Researcher: The binder covers a patch of helix and loop on a DUF2293 domain-containing protein from Hyphomicrobiales, a surface where aromatic side chains lie among aspartates.

The target sequence is: MTTKRQQAIAKALTSTIPRVPYFDAEAIRGAAGSRRMRDLPPATALWLAAVAYIRHAHTDYDTLLDDGYGRDAARFFVVDAINDVLDRWGATRRLEPDATDEGDDLASGRIDDDQE

The starting design, a 72-residue minibinder, is: MSEEEIERRRRRLERIGNKTLRLDFEMYVKMVKRGKGPEFLLEKLEKDREKLKGEGKEVEEALEEIIELVRQ

The predicted pose of the binder on its target:
């Protein structure tokens, strides 16, 4: 049983990253549908979730942070790697080098949306 | 900095064989080519000074060269 929002996220996923592998797609869809992203338009939530997922799962981003680079430097360094993944997945968008870190905080859970 | 100078410095760092220095330099090059101010690297480079202490004269000199590039 899927909600109208989940259906919109799935549609956005197919139109944005049509060749994403199944297991990556499951992770991205789950993050985009999380409560912490509920106030975002579905396509926006999908995009931010995809970028954050790729950054952590398919680049050296976390290793760069462990090596002592700041978040801005690490994000900047991996933009090309993220876009290479997006290209392989048939993406209709690309990540800009100066993109804000707002999506990463939301997708990674740094902004707690389940605090009650 | 010219592409020839970048490649010259890259080859020197590859010969030295220190991964931290190679990554610091490539981060610098990428920031400059994209028009982003490389001063964001200074805090990291200062930490590297302590991390690489005792790794040898050539390693320490190469680090100071990168720091100088960032500060100019």
């Amino acid at each position: 049983m899927t909600t109208k929002r989940q259906q919109a996220i799935a549609k956005a996923l197919t139109s944005t990253i049509p060749r994403v592998p199944y297991f990556d797609a499951e992770a991205i869809r789950g993050a985009a549908g999380s409560r912490r992203m509920r106030d975002l338009p579905p396509a926006t939530a999908l995009w931010l979730a995809a970028v954050a997922y790729i950054r952590h799962a398919h680049t050296d981003y976390d290793t760069l942070l462990d090596d002592g680079y700041g978040r801005d430097a690490a994000r900047f360094f991996v933009v090309d790697a993220i876009n290479d993944v997006l290209d392989r997945w048939g993406a209709t968008r690309r990540l800009e080098p100066d993109a804000t870190d707002e999506g990463d905080d939301l997708a990674s859970g740094r902004i707690d949306d389940d605090q009650e | 900095m010219s592409e020839e100078e970048i490649e010259r410095r890259r080859r020197r760092l590859e010969r030295i064989g220190n991964k931290t220095l190679r990554l610091d330099f490539e981060m610098y090059v990428k920031m400059v080519k994209r028009g982003k101010g490389p001063e964001f690297l200074l805090e990291k480079l200062e930490k590297d000074r302590e991390k690489l202490k005792g790794e040898g004269k050539e390693v320490e000199e190469a680090l100071e060269e990168i720091i100088e590039l960032v500060r100019q």

How do they meet?

Modeller: The binder's second helix lies across target Leu64, Tyr69, Ala73, Phe76 and Phe77 and forms salt bridges with target Asp80. The following loop and third helix add further contacts. All structures and outcomes here are computed, with each verdict resting on how a predicted interface scores rather than on an experiment.

Researcher: What does the mutation K44Y do?

Modeller: Binder Lys44, in the third helix, rests against target Gly68 and Tyr69. The candidate ranks worse than the starting design and is dropped. It cannot be placed reliably on the target, so its contacts are unknown. A rigid ring may fit beside this target loop less easily than a flexible lysine.

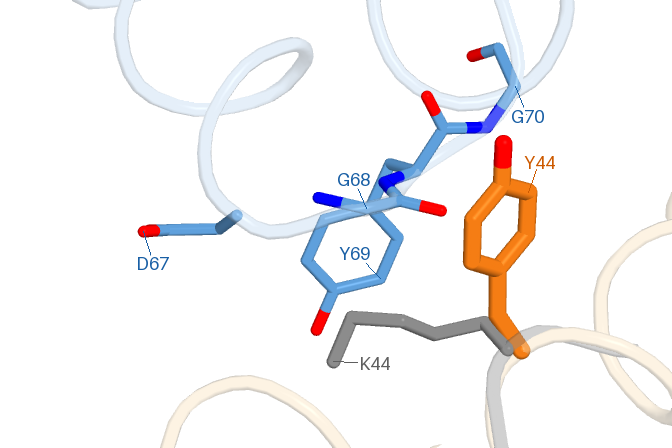
K44Y is laid onto the earlier design's pose, with the old side chain gray, the new one orange, and target Asp67, Gly68, Tyr69 and Gly70 blue. Dashes in these pictures mark polar contacts in a single prediction; the text counts only contacts that most of the models share.

Researcher: And K30N?

Modeller: Binder Lys30, in the second helix, touches target Phe76 and Phe77 and pairs with Asp80. Predicted affinity is higher, making this the best design so far. Asn30 keeps only the Phe77 contact. Elsewhere, binder Thr20 and Leu23 reach target Asp67, while some contacts with target Tyr69 and Ala73 disappear. The benefit may come from that shift in seating more than from the asparagine's own contact.

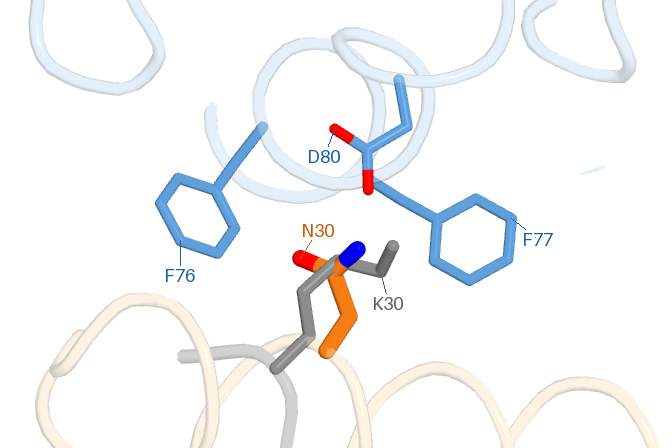
K30N is shown with target Phe76, Phe77 and Asp80.

Researcher: What about N30K+R71E?

Modeller: Binder Asn30, touching target Phe77, reverts to lysine, and binder Arg71, in the fourth helix with no lasting target contact, becomes glutamate. This candidate ranks far better and is carried forward. Lys30 again meets target Phe76, Phe77 and Asp80, and binder Met27 and Met31 gain contact with Phe76. Only R71E now distinguishes the design from the start, which points to that mutation as useful. Glu71 makes no stable contact that would explain why.

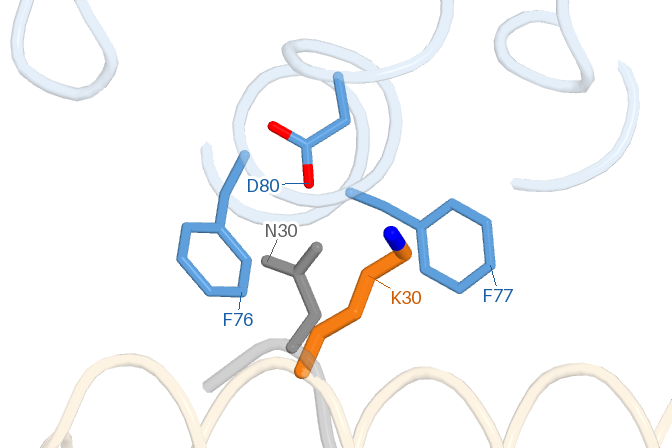
N30K is shown with target Phe76, Phe77 and Asp80.

Researcher: How does E26I+K30W fare?

Modeller: Binder Glu26, in the second helix, leans on target Phe77, and Lys30 has the contacts just described. The pair is far inferior by the score and is discarded. No dependable binding arrangement emerges. Tryptophan cannot form the Asp80 salt bridge, but asparagine lacked it too, so crowding is a more plausible cause. The isoleucine could equally be responsible.

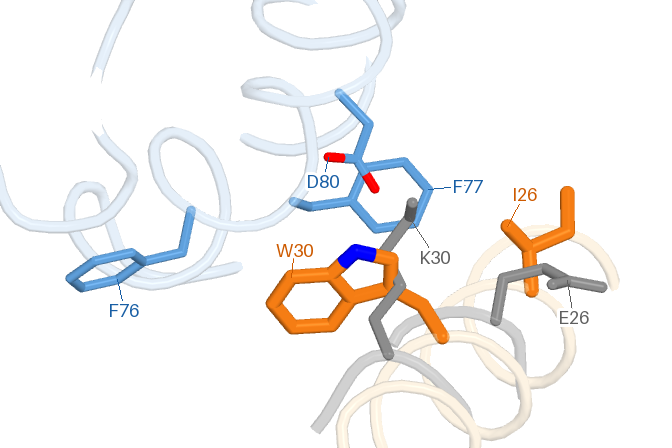
E26I+K30W is shown with target Phe76, Phe77 and Asp80.

Researcher: What happens with L23I?

Modeller: Binder Leu23, in the second helix, sits against target Leu64 and Asp67. The mutation is expected to reduce affinity greatly, so leucine stays. The binder's placement becomes uncertain. Isoleucine is just as hydrophobic but branches closer to the backbone, which may be awkward in the way this particular design sits on the target.

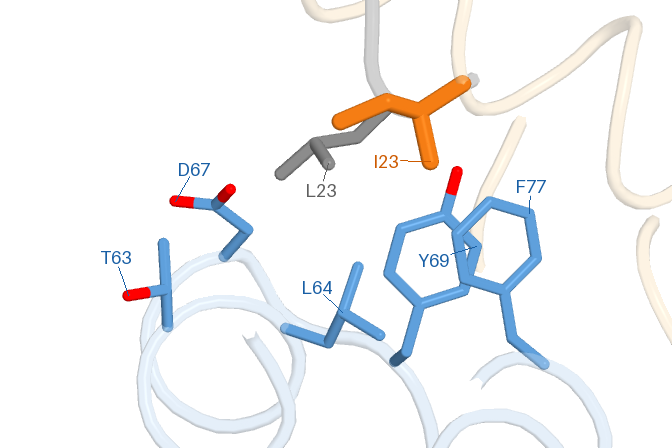
L23I is shown with target Thr63, Leu64, Asp67, Tyr69 and Phe77.

Researcher: And K51N?

Modeller: From the third helix, binder Lys51 forms a salt bridge with target Asp67 and a hydrogen bond to its backbone. The candidate ranks far worse and is set aside. Asn51 has no persistent partner on the target. Binder Thr20 also loses Asp67, and binder Lys19 loses target Thr63. Short, neutral asparagine probably cannot replace a long, charged anchor that steadies this edge of the interface.

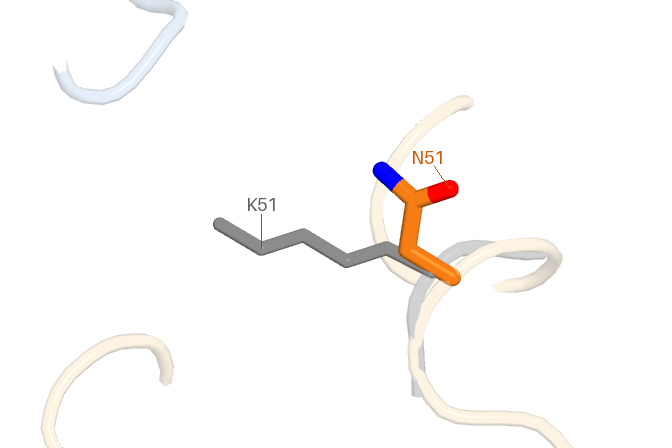
K51N is shown with the old binder laid onto the new pose and no target residue near enough to draw.

Researcher: What does D24S change?

Modeller: Binder Asp24, in the second helix, hydrogen-bonds to target Tyr69 but lies near the like charge of target Asp67. Predicted affinity is lower with serine, and aspartate is retained. Ser24 keeps a hydrogen bond to Tyr69 and removes the apparent repulsion, so the contacts do not explain the result.

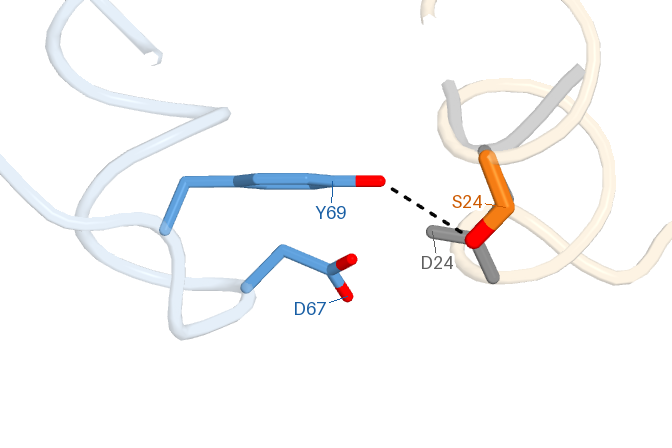
D24S is shown with target Asp67 and Tyr69.

Researcher: How about L23R+M27R?

Modeller: Binder Leu23 touches target Leu64 and Asp67, while binder Met27, a helical turn along, nestles among target Tyr69, Ala73, Phe76 and Phe77. This candidate ranks far worse than the best design so far and is dropped. The prediction settles on no trustworthy complex. Burying two charges against a largely hydrophobic patch is probably costly, though the effects of the two mutations cannot be separated.

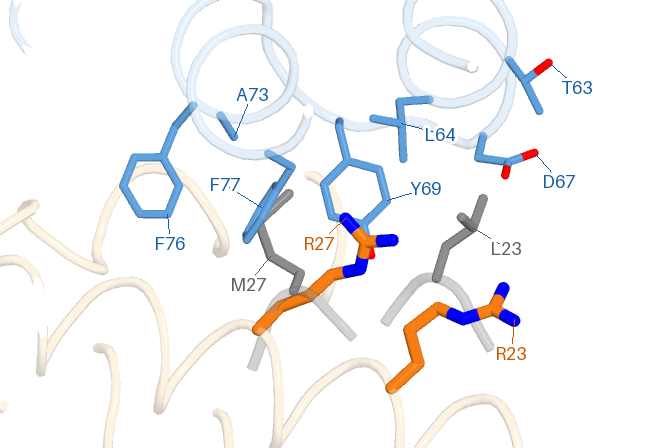
L23R+M27R is shown with target Thr63, Leu64, Asp67, Tyr69, Ala73, Phe76 and Phe77.

Researcher: What comes of K57E?

Modeller: Binder Lys57 is in the fourth helix and does not consistently touch the target. The ranking is essentially unchanged, and the mutation is not kept. Glu57 also stays clear of the target, although binder Arg34 loses a contact with target Pro97. The charge at position 57 seems to matter little.

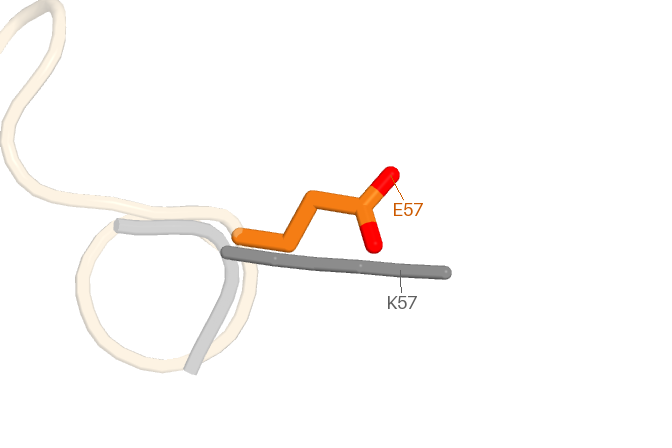
K57E is shown with no target residue close enough to draw.

Researcher: And P38K?

Modeller: Binder Pro38 lies early in the third helix, without a regular target contact. The candidate is superior by the score and becomes the best design so far. Lys38 makes no lasting contact either, but others shift. Binder Met27 gains target Leu64, binder Arg34 hydrogen-bonds to the backbone of target Phe76, and binder Phe40 reaches target Asp72. Meanwhile, binder Lys19, Glu26 and Met27 lose target Thr63, Phe77 and Ala73, respectively. Removing proline's backbone constraint may let the helices settle differently, or the added positive charge may suit the acidic surface.

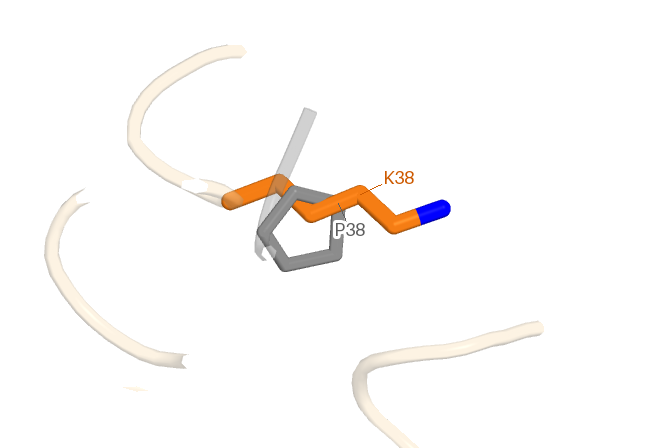
P38K is shown with no target residue within drawing range.

Researcher: What is the effect of F40Q?

Modeller: Binder Phe40, in the third helix, fits against target Asp72, Ala73, Phe76 and Phe77. Predicted affinity is far lower, so phenylalanine remains. Gln40 touches only Ala73, and binder Lys36 loses its salt bridge to target Asp98. A polar amide probably cannot reproduce the ring's broad contact with the target's phenylalanines.

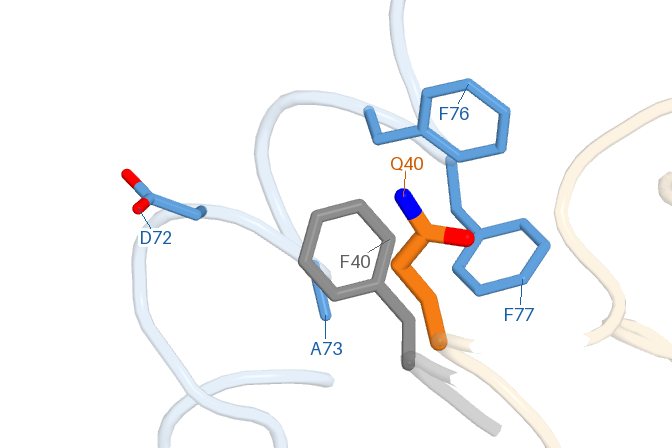
F40Q is shown with target Asp72, Ala73, Phe76 and Phe77.

Researcher: Where does K36R+D48R land?

Modeller: Binder Lys36, in the loop between the second and third helices, touches target Phe76 and pairs with Asp98. Binder Asp48, in the third helix, is close to the negative charge of target Asp67. Together the mutations are expected to reduce affinity sharply, and neither is kept. The modelled complex is too uncertain to give contacts. Arginines look complementary to these aspartates, but their bulk, or repulsion from nearby binder lysines, might interfere. Either mutation could be the cause.

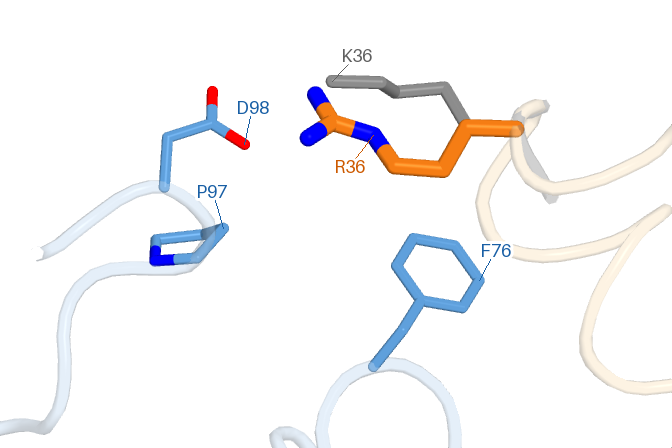
K36R is laid onto the earlier design's pose beside target Phe76, Pro97 and Asp98.

Researcher: What does L23I do now that the binder carries P38K?

Modeller: Here binder Leu23 contacts target Thr63, Leu64, Asp67 and Tyr69. The candidate ranks about level with the best design so far, which stays in place. Ile23 retains Asp67 and Tyr69, and binder Asp48 is no longer close to target Asp67. The same mutation was very costly before P38K, which suggests that the altered seating leaves more room for its branched shape.

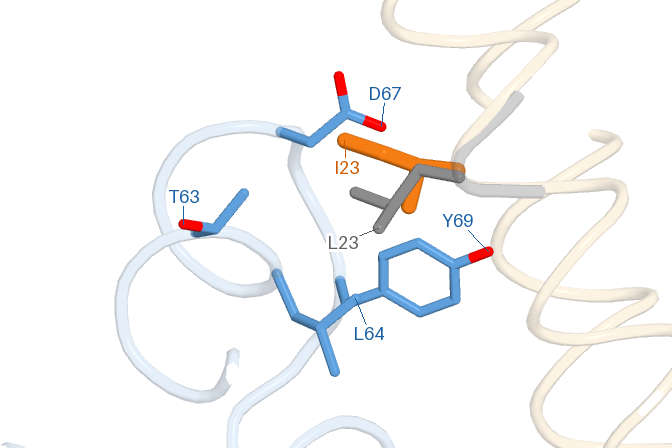
L23I is shown with target Thr63, Leu64, Asp67 and Tyr69.

Researcher: And K36L?

Modeller: This replaces the binder's loop lysine, which lies along target Phe76 and pairs with Asp98. The candidate is inferior by the score and is not adopted. Leu36 still touches Phe76 but cannot make the salt bridge. The contacts gained with P38K disappear, while binder Glu26 meets target Phe77 and binder Met27 meets target Ala73 and Phe76. Lysine's charged tip probably helps hold the binder in position.

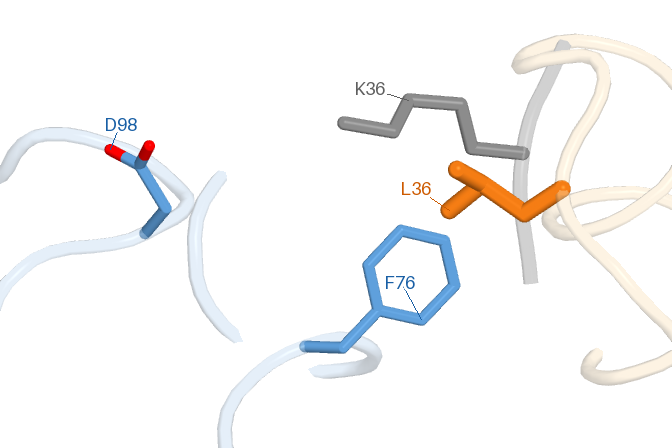
K36L is shown with target Phe76 and Asp98.

Researcher: How does D24F compare?

Modeller: Binder Asp24 still hydrogen-bonds to target Tyr69, close to Asp67. With phenylalanine the design ranks far worse, so aspartate stays. Its position on the target is unresolved. The ring cannot make that hydrogen bond and may crowd the site. Since serine kept the bond and also fell short, aspartate's shape or charge may matter as well.

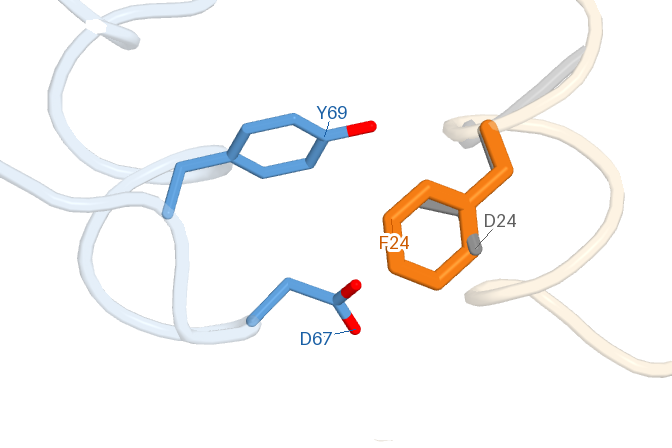
D24F is laid onto the earlier design's pose beside target Asp67 and Tyr69.

Researcher: What about L23Q?

Modeller: Binder Leu23 lies among target Thr63, Leu64, Asp67 and Tyr69. Glutamine gives much lower predicted affinity and is not carried forward. Gln23 touches Leu64 and Asp67 and hydrogen-bonds to the latter, and binder Arg34 gains a salt bridge with target Asp80. However, binder Thr20 loses target Asp67, and binder Lys30 loses target Phe77. Glutamine may simply displace Thr20 as a hydrogen-bond partner while giving up leucine's hydrophobic fit.

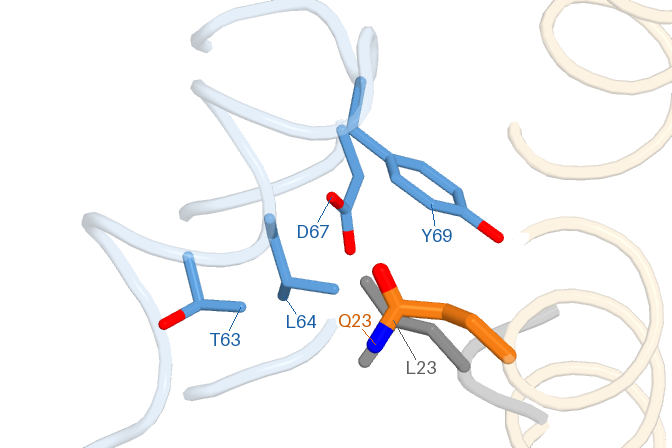
L23Q is shown with target Thr63, Leu64, Asp67 and Tyr69.

Researcher: Which design is best overall?

Modeller: The one carrying P38K+R71E. It ranks far better than the start and its interface is predicted with confidence, although neither new residue steadily touches the target.

Its sequence is: MSEEEIERRRRRLERIGNKTLRLDFEMYVKMVKRGKGKEFLLEKLEKDREKLKGEGKEVEEALEEIIELVEQ

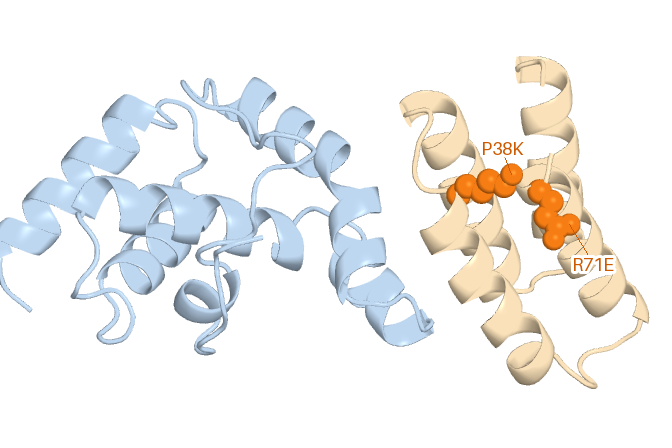
The final complex is shown with the target pale blue, the binder pale orange, and the P38K+R71E side chains as orange spheres.

Researcher: What does this target want from a binder?

Modeller: The predictions favor a hydrophobic centre, with binder Leu23, Met27 and aromatic Phe40 covering target Leu64, Tyr69, Phe76 and Phe77. The case for Met27 rests mainly on its contacts, since it never changes alone. At the edges, they favor long, positive side chains, with binder Lys51 reaching target Asp67 and binder Lys36 reaching target Asp98. Binder Thr20 and Lys44 also engage Asp67, and binder Asp24 is preferred beside target Tyr69 despite the nearby negative charge. Away from direct contact, they favor binder Lys38 and Glu71.

They argue against polar replacements at binder positions 23 and 40, aromatic rings at 24 and 44, and removing the charge at 36 or 51. They also disfavor E26I+K30W and both double-arginine candidates, which suggests that added bulk or positive charge suits this aromatic, acidic surface only where the side chain fits.